# Side-chain changes in a nanobody against a helix-turn-helix protein

The target was a helix-turn-helix protein from Mycolicibacterium.

Target sequence: MVRVPLSPEQIRAGQRLGALIRTARAGRAPDEIARAAGISPETLRKIEVGRMPSPSFGTVVGLCEALGLPLQQAVEVWRGDGDEQIAI

Starting nanobody binder, numbered sequentially rather than by an antibody scheme: QVQLQESGGGLVQAGGSLRLSCAASEHGFVPLVSGWFRQAPGKEREFVAAINYITDKTYYADSVKGRFTISRDNAKRTQYLQMSSLKPEDTAVYYCAAKISIKGRFTTETIDYWGQGTQVTVSS

Predicted starting complex, target first:
Amino acid sequence: MVRVPLSPEQIRAGQRLGALIRTARAGRAPDEIARAAGISPETLRKIEVGRMPSPSFGTVVGLCEALGLPLQQAVEVWRGDGDEQIAI
Amino acid sequence: QVQLQESGGGLVQAGGSLRLSCAASEHGFVPLVSGWFRQAPGKEREFVAAINYITDKTYYADSVKGRFTISRDNAKRTQYLQMSSLKPEDTAVYYCAAKISIKGRFTTETIDYWGQGTQVTVSS
């Protein structure tokens, strides 16, 4: 059995997800959100800064529920194009 | 449902400054792109500024570059438009706008949420 390493794009997707989670949490206690999501505050911190770019689906669902964040928004951000642009 | 509330508009002399605020009414909803449009009487609503909440990249219409600065405070669920060196041509109703999708352009056709508008009047 060979586990395929994360691609650079998958790592960037995880970093975008972390940015979304950090943004959604801002102003609320990390310990409270981590407890509600069923993870440690350390795990939440790693996810938010992109050091754990591929968290389990259960973890992502738990975080979205704890934050009141629509899961579809997390999916879009993770899958989203790094070249999304604002144009006039 | 999310509502956007603008504040900070008013009457100011040319060369003056104002700061507009746009606050979201709900926790948990993250506008992925947020910004401002403006509309002068008899004109179409035009883009002013935007910020991408994932990358923090900022965007400005040419007519306001160097004079306006967009920023955000996530803890307050508020984004700000600092307007400096104001001109009579900046007189308009300013609308806060937000997309909950990062895909696509930031246009009047793609905006998911609009504020009610705040009047900015710049006298000469």

Every structure and outcome here was computed, and no affinity was measured.

## Step 1: Positions 50 and 54

The binder variant with Ala50 to Lys and Ile54 to Tyr, both in CDR2, was predicted to bind far more weakly than the starting design. Ile54 had rested against target Arg16 and Leu20, while Ala50 had no stable partner. The variant could not be placed reliably on the target, so its contacts offered no explanation. The starting design remained the running best.

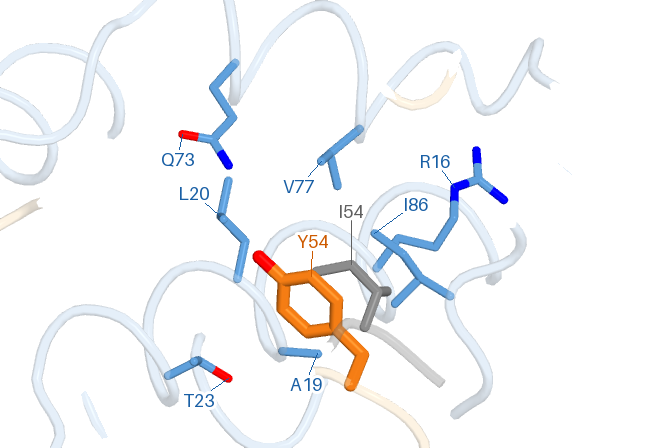
Ile54 to Tyr near target Arg16, Leu20 and Val77, with the old side chain gray, the new one orange and target residues blue. In every panel, a dashed line is a polar contact in that particular model; the description keeps to bonds found in a majority of the models.

## Step 2: Positions 55 and 101

Thr55 to Ser in CDR2 and Ser101 to His in CDR3 strengthened predicted binding. Position 55 had no lasting target contact in either form. His101 kept serine's hydrogen bond to target Glu76 and also lay against that residue, while binder Ile54 reached target Val77. The added packing may have helped, though neither change was tested alone. Both entered the running best.

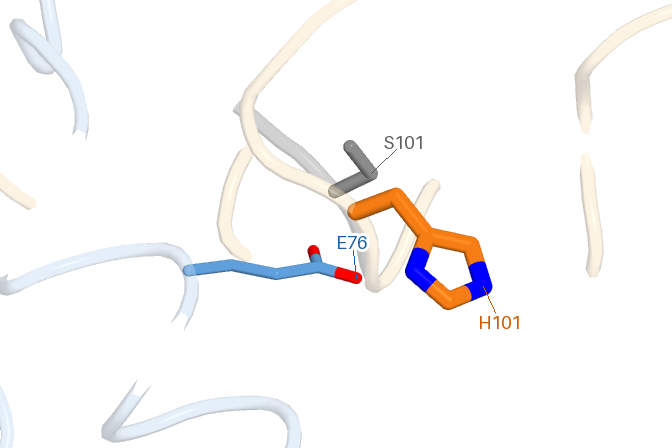
Ser101 to His beside target Glu76.

## Step 3: Positions 32 and 54

Leu32 to Ile in CDR1 with Ile54 to Trp deserved a look because the pair greatly impaired predicted binding. Leu32 had packed against target Gln73 and Val77, but isoleucine only grazed Val77. Trp54 kept target Arg16 and reached Glu84, yet lost Leu20 and Val77. Binder Ile100 also lost its backbone hydrogen bond to target Gln73. Together with step 1, this suggested that large rings fit poorly at position 54, although both came with another change. The pair was dropped.

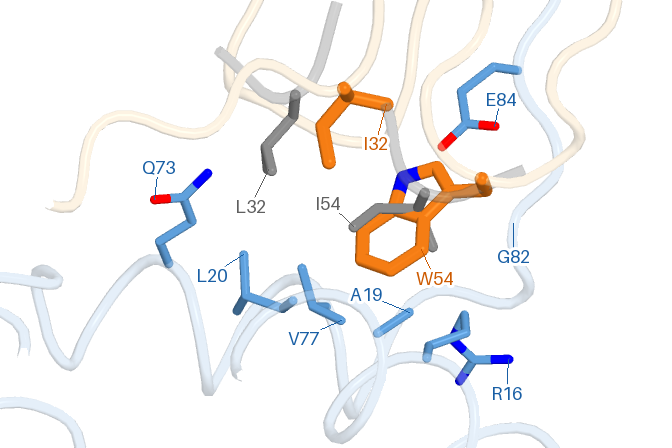
Ile54 to Trp and Leu32 to Ile near target Arg16, Leu20, Gln73, Val77 and Glu84.

## Step 4: Positions 50 and 105

The variant with Ala50 to Tyr and, in CDR3, Arg105 to Met was predicted to lower affinity. Arg105 had lain against target Ala87 and hydrogen-bonded to the backbone of Ile88. Methionine packed against target Ile86 and Ile88 instead, but its side chain cannot donate that bond. Tyr50 only brushed target Gln85 and Ile86, and binder Val33 lost its contact with Ile86. Either the missing bond or crowding by tyrosine could have been responsible. Neither change was kept.

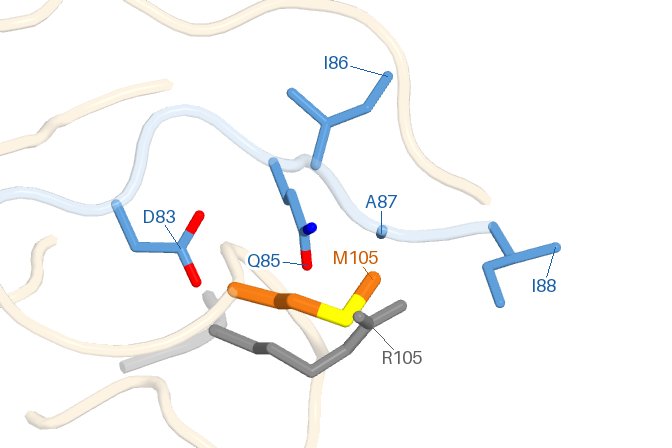
Arg105 to Met beside target Ile86, Ala87 and Ile88.

## Step 5: Position 29

Phe29 to Leu in the binder's CDR1 strengthened predicted binding. Phenylalanine had found no stable partner, whereas leucine settled against target Pro70, whose ring offers a small nonpolar surface. Binder Ile54 exchanged target Val77 for Ala19, and framework Asn74 traded packing on target Thr23 for a hydrogen bond to the backbone of Arg22. Binder Arg72 came close to that same arginine, a possible repulsion. The gain belonged to this single change, but may have arisen partly through the wider rearrangement. Leu29 joined the running best.

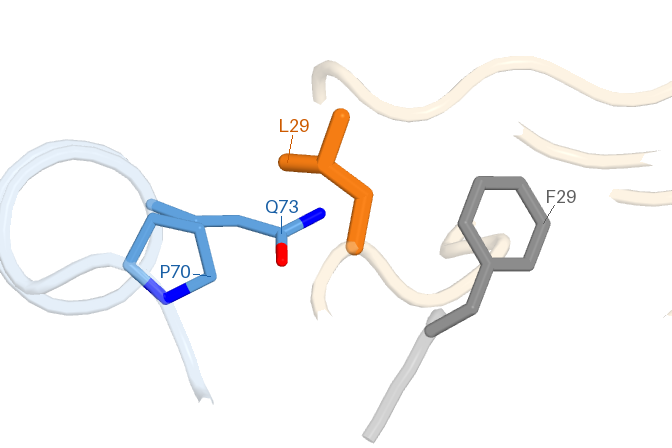
Phe29 to Leu near target Pro70 and Gln73.

## Step 6: Positions 33 and 100

Val33 to Ile in CDR1 with Ile100 to Thr in CDR3 was instructive because it hardly moved predicted binding. Ile33 packed against target Ile86 as valine had, so the extra carbon apparently added little. Thr100 retained the backbone hydrogen bond to target Gln73. The running best stood.

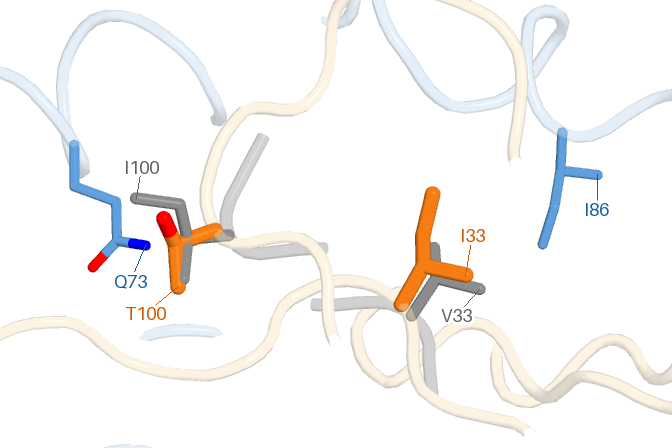
Ile100 to Thr and Val33 to Ile with target Gln73 and Ile86.

## Step 7: Position 100

The variant with Ile100 to Thr alone was predicted to preserve affinity. The bond to target Gln73 again survived, and since it came from the binder's backbone, the side chain probably mattered little. This also implied that Ile33 had been roughly neutral in step 6. Thr100 was not adopted.

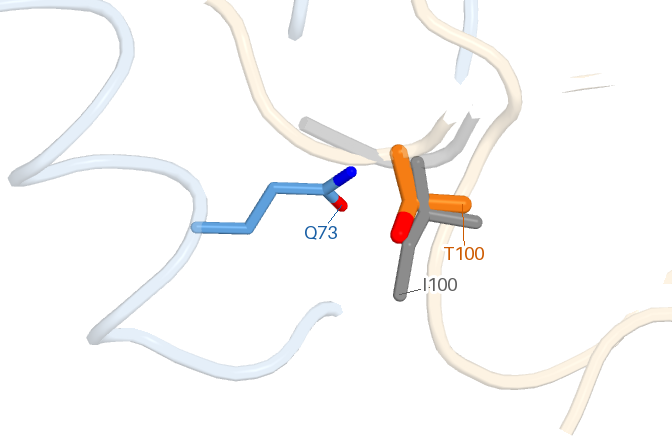
Ile100 to Thr beside target Gln73.

## Step 8: Positions 32 and 104

Leu32 to Ser and, in CDR3, Gly104 to Ser greatly weakened predicted binding. Ser32 gave up leucine's packing against target Gln73 and Val77, and Ser104 lost glycine's faint contact with target Asp83 and Gln85. Framework Arg77 also lost a hydrogen bond to the backbone of target Ala24, and gains elsewhere did not compensate. Serine was plausibly too small and polar for position 32, but replacing glycine can also restrict a loop's shape. Both changes were discarded.

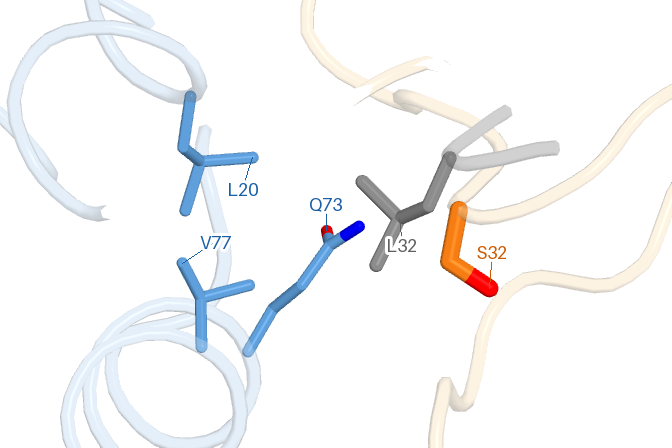
Leu32 to Ser near target Leu20, Gln73 and Val77.

## Step 9: Positions 32 and 33

Leu32 to Thr with Val33 to Ala merited attention because predicted binding stayed about level. Thr32 touched target Gln73 and Val77 only lightly, and Ala33 no longer reached target Ile86. Meanwhile binder Asp56 formed a salt bridge with target Arg22, and binder Ile102 packed against target Val77, perhaps offsetting those losses. Unlike serine, threonine has a methyl group, which may have preserved some nonpolar contact. The running best was unchanged.

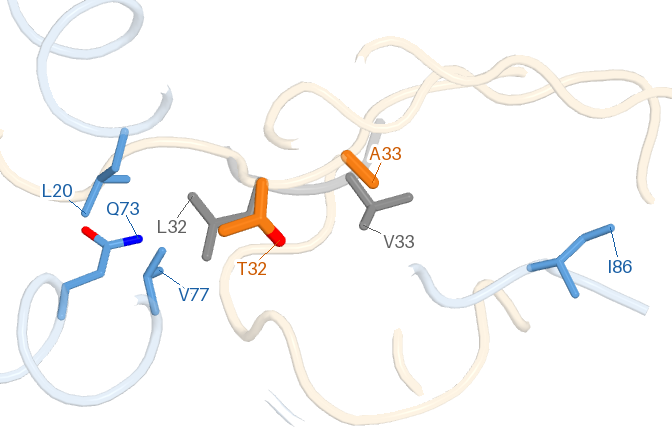
Leu32 to Thr and Val33 to Ala near target Gln73, Val77 and Ile86.

## Step 10: Positions 29 and 103

The variant with Leu29 to Tyr and, in CDR3, Lys103 to Leu was expected to keep about the same affinity. Tyr29 retained target Pro70 and added Gln73, so a ring could fit here, and size alone did not explain step 5. Leu103 lay against target Asp81 as lysine had, suggesting that the positive charge contributed little. Neither change was carried forward.

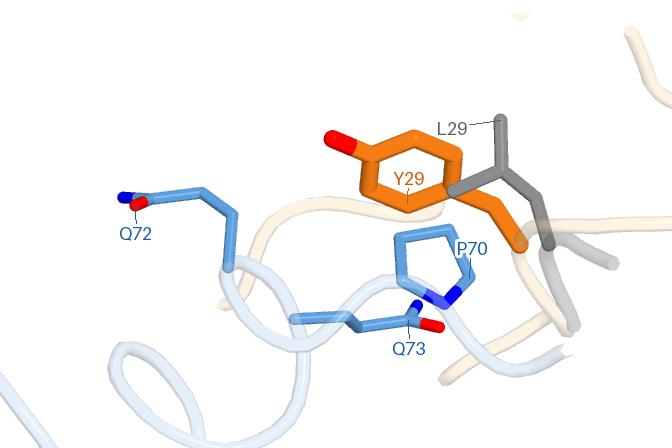
Leu29 to Tyr near target Pro70, Gln72 and Gln73.

## Step 11: Positions 59 and 105

Tyr59 to Trp in CDR2 and Arg105 to Gln weakened predicted binding by a large margin. Each new residue kept its predecessor's partner, target Ile86 for Trp59 and target Ala87 for Gln105. Farther away, binder Asn74 lost its bond to the backbone of target Arg22, while binder Ile102 gained packing. These contacts did not explain so large a drop. Arginine's charge may have suited the nearby acidic stretch of the target, but the bulkier tryptophan was an equally possible cause. The pair was set aside.

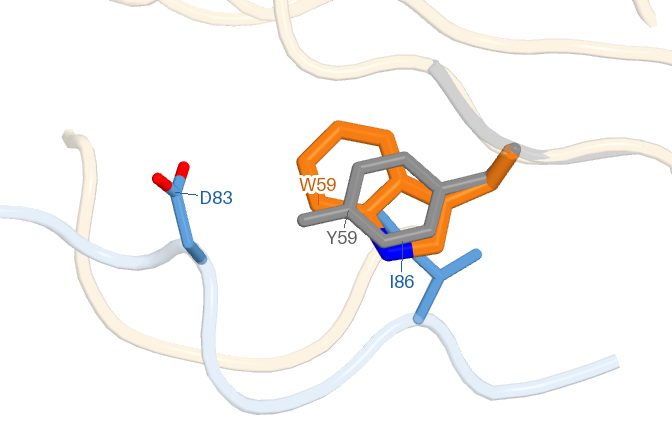
Tyr59 to Trp near target Asp83 and Ile86, with the old binder overlaid on the new pose.

## Step 12: Positions 32 and 101

Leu32 to Ile with His101 to Gln was informative because it left predicted binding much as it was. Ile32 made only light contact with target Leu20, Gln73 and Val77. Gln101 lost the hydrogen bond to target Glu76, while binder Ile102 gained target Val77. Isoleucine's acceptability here pointed toward Trp54 as the main problem in step 3. The running best stayed in place.

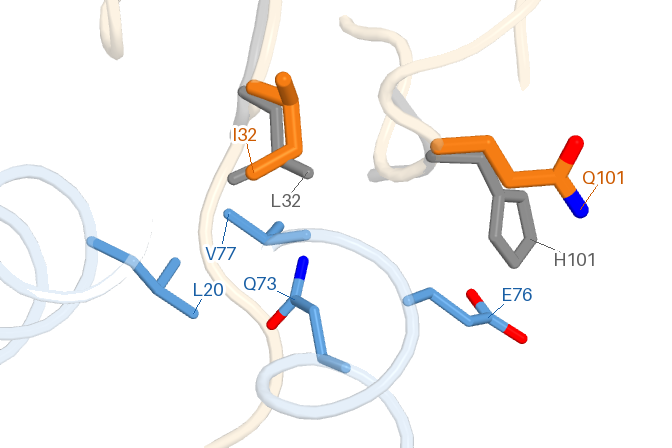
Leu32 to Ile and His101 to Gln near target Leu20, Gln73, Glu76 and Val77.

## Step 13: Positions 29 and 59

The variant with Leu29 to Val and Tyr59 to His was predicted to leave affinity about unchanged. Val29 kept target Pro70 and added Gln73. His59 shifted from target Ile86 to Ile88, so a smaller ring still found a nonpolar partner near the target's C-terminus. Neither change was retained.

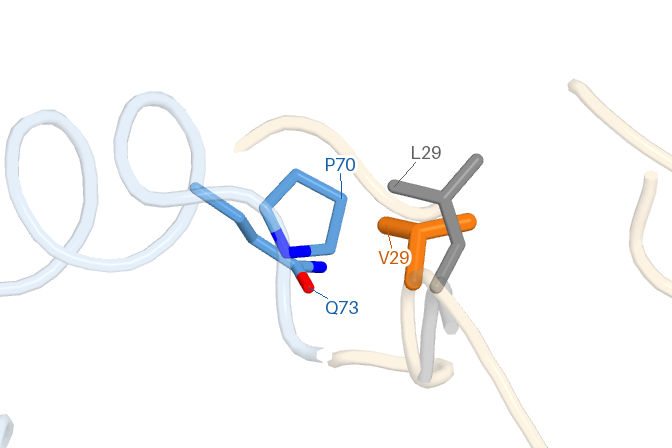
Leu29 to Val beside target Pro70 and Gln73.

## Step 14: Positions 32 and 33

Leu32 to Asn and Val33 to Ile sharply weakened predicted binding. Asn32 only skimmed target Leu20, Gln73 and Val77, while Ile33 kept target Ile86. Binder Arg77 lost its bond to target Ala24, although binder Phe106 gained a backbone bond with target Gln85. Since Ile33 had been tolerated in step 6, asparagine was the likelier cause. An amide near leucine and valine can lose contact with water without gaining a hydrogen-bond partner. The variant was dropped.

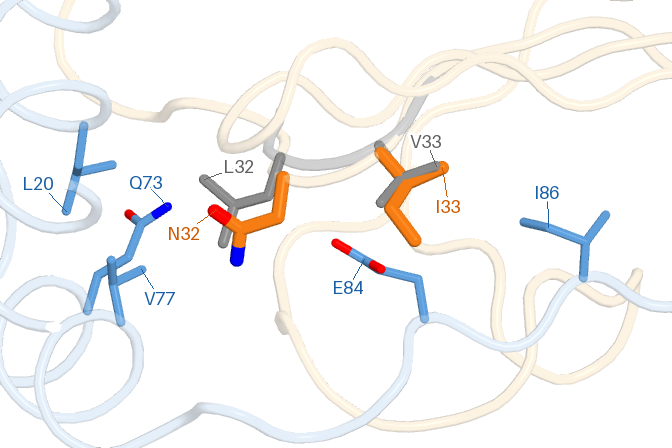
Leu32 to Asn and Val33 to Ile near target Leu20, Gln73, Val77 and Ile86.

## Step 15: Position 32

Leu32 to Val was worth examining because it barely moved predicted binding. Valine touched target Gln73 and Val77 more lightly than leucine, and binder Gly28 gained a backbone hydrogen bond with target Gly68. Asparagine's contacts had been similarly light, so nonpolar character seemed to matter more here than tight packing. The running best kept Leu32.

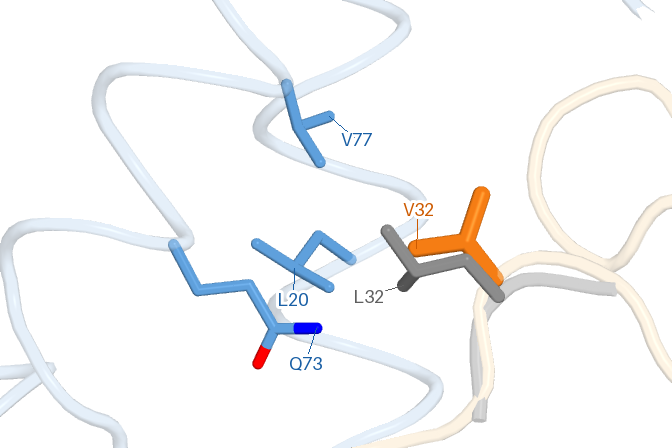
Leu32 to Val near target Leu20, Gln73 and Val77.

## Step 16: Positions 29 and 107

The variant with Leu29 to His and, in CDR3, Thr107 to Asn had about the same predicted affinity as the running best. Like tyrosine and valine, His29 lay against target Pro70 and Gln73 without evident benefit over leucine. Position 107 had no stable target contact before or after. Neither change was kept.

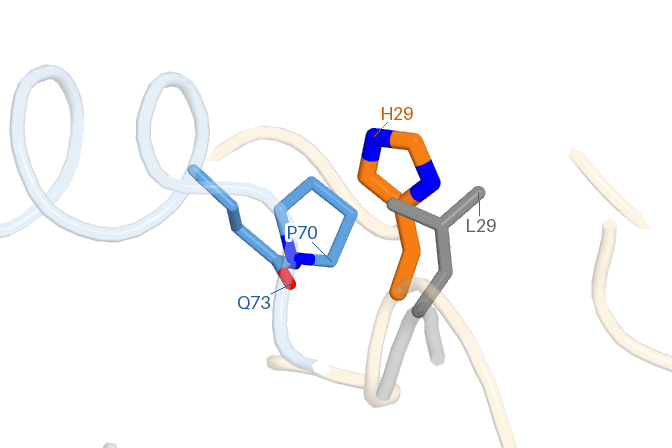
Leu29 to His beside target Pro70 and Gln73.

## Step 17: Positions 31 and 101

Pro31 to Ile in CDR1 and His101 to Ser strengthened predicted binding. Ile31 only grazed target Thr23, as proline had, and the restored Ser101 kept the hydrogen bond to target Glu76. Elsewhere, binder Val30 gained target Leu69, binder Ile54 regained target Val77, and binder Arg72 hydrogen-bonded to target Thr23, while binder Leu29 left target Pro70. Removing proline's backbone constraint may have let CDR1 settle differently, but neither change was isolated. Histidine was evidently not required at position 101. Both changes entered the running best.

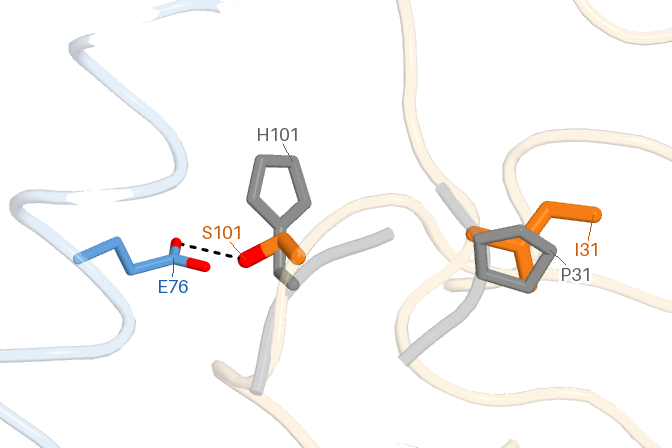
His101 to Ser and Pro31 to Ile, with target Glu76 drawn.

## Step 18: Positions 28 and 30

Gly28 to Thr with Val30 to Ser, both in CDR1, deserved a look because the pair impaired predicted binding. Thr28, like glycine, only brushed the target loop around Gly68 and Pro70. Ser30 kept the backbone bond to target Gln73 but lost valine's packing against Ala24 and Leu69. Binder Arg72 and Arg77 also lost their bonds to target Thr23 and Ala24, respectively. The missing nonpolar contact was a plausible cause, though the loss of glycine could have contributed. Neither change was adopted.

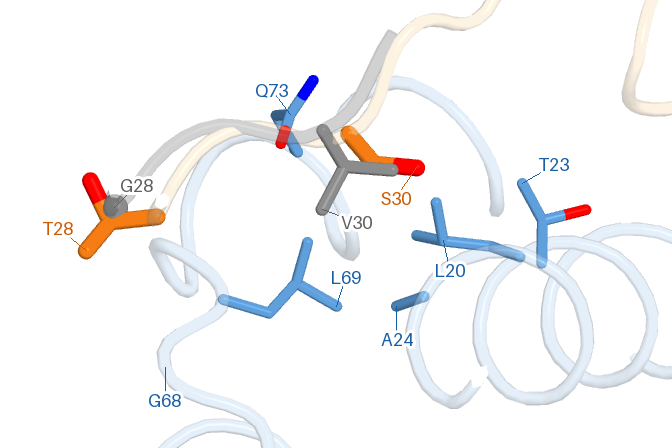
Val30 to Ser and Gly28 to Thr near target Ala24, Gly68, Leu69 and Gln73.

## What this target wants from a binder

The best design came from step 17. It carried Phe29 to Leu, Pro31 to Ile and Thr55 to Ser, with position 101 back at serine. It was predicted to bind far better than the starting design, with a confidently modelled interface.

Final sequence: QVQLQESGGGLVQAGGSLRLSCAASEHGLVILVSGWFRQAPGKEREFVAAINYISDKTYYADSVKGRFTISRDNAKRTQYLQMSSLKPEDTAVYYCAAKISIKGRFTTETIDYWGQGTQVTVSS

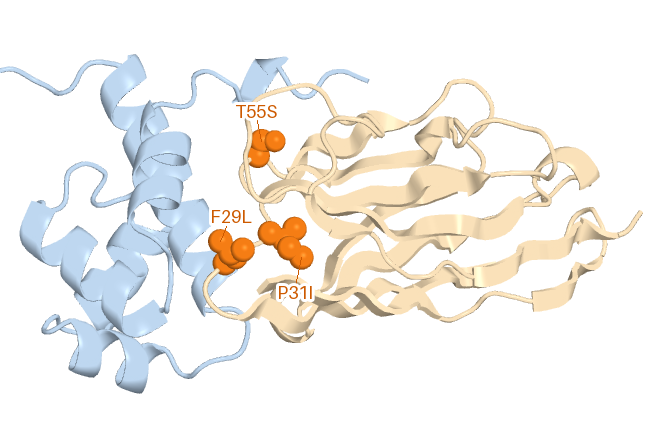
The final complex, with the target pale blue, the binder pale orange and side chains that differ from the start as orange spheres.

The predictions favored compact nonpolar side chains against the target's helices: binder Val30 on target Ala24 and Leu69, Leu32 on Val77, and Ile54 on Arg16, Ala19, Leu20 and Val77. Binder position 32 also accepted valine, isoleucine or threonine. At position 29, leucine beat phenylalanine, and tyrosine, valine or histidine did about as well as leucine.

Hydrogen bonds surrounded this packing. The backbones of binder residues 30 and 100 engaged target Gln73, while Ser101 and the Ile102 backbone engaged target Glu76. Serine and histidine both supplied the bond at 101, though glutamine was tolerated without it. Framework Arg72, Asn74 and Arg77 bonded to target residues 22 to 24. Binder Val33, Phe47, Tyr59 and Arg105 covered the target's nonpolar end, Ile86 to Ile88, with some latitude at 33 and histidine acceptable at 59.

The predictions disfavored variants with serine or asparagine at binder position 32, large aromatics at 54, lysine or tyrosine at 50, serine at 30, tryptophan at 59, or replacements for Gly28, Gly104 or Arg105. All of these came in pairs, so they are cautions rather than individual verdicts, and the best supported concern Asn32 and Trp54.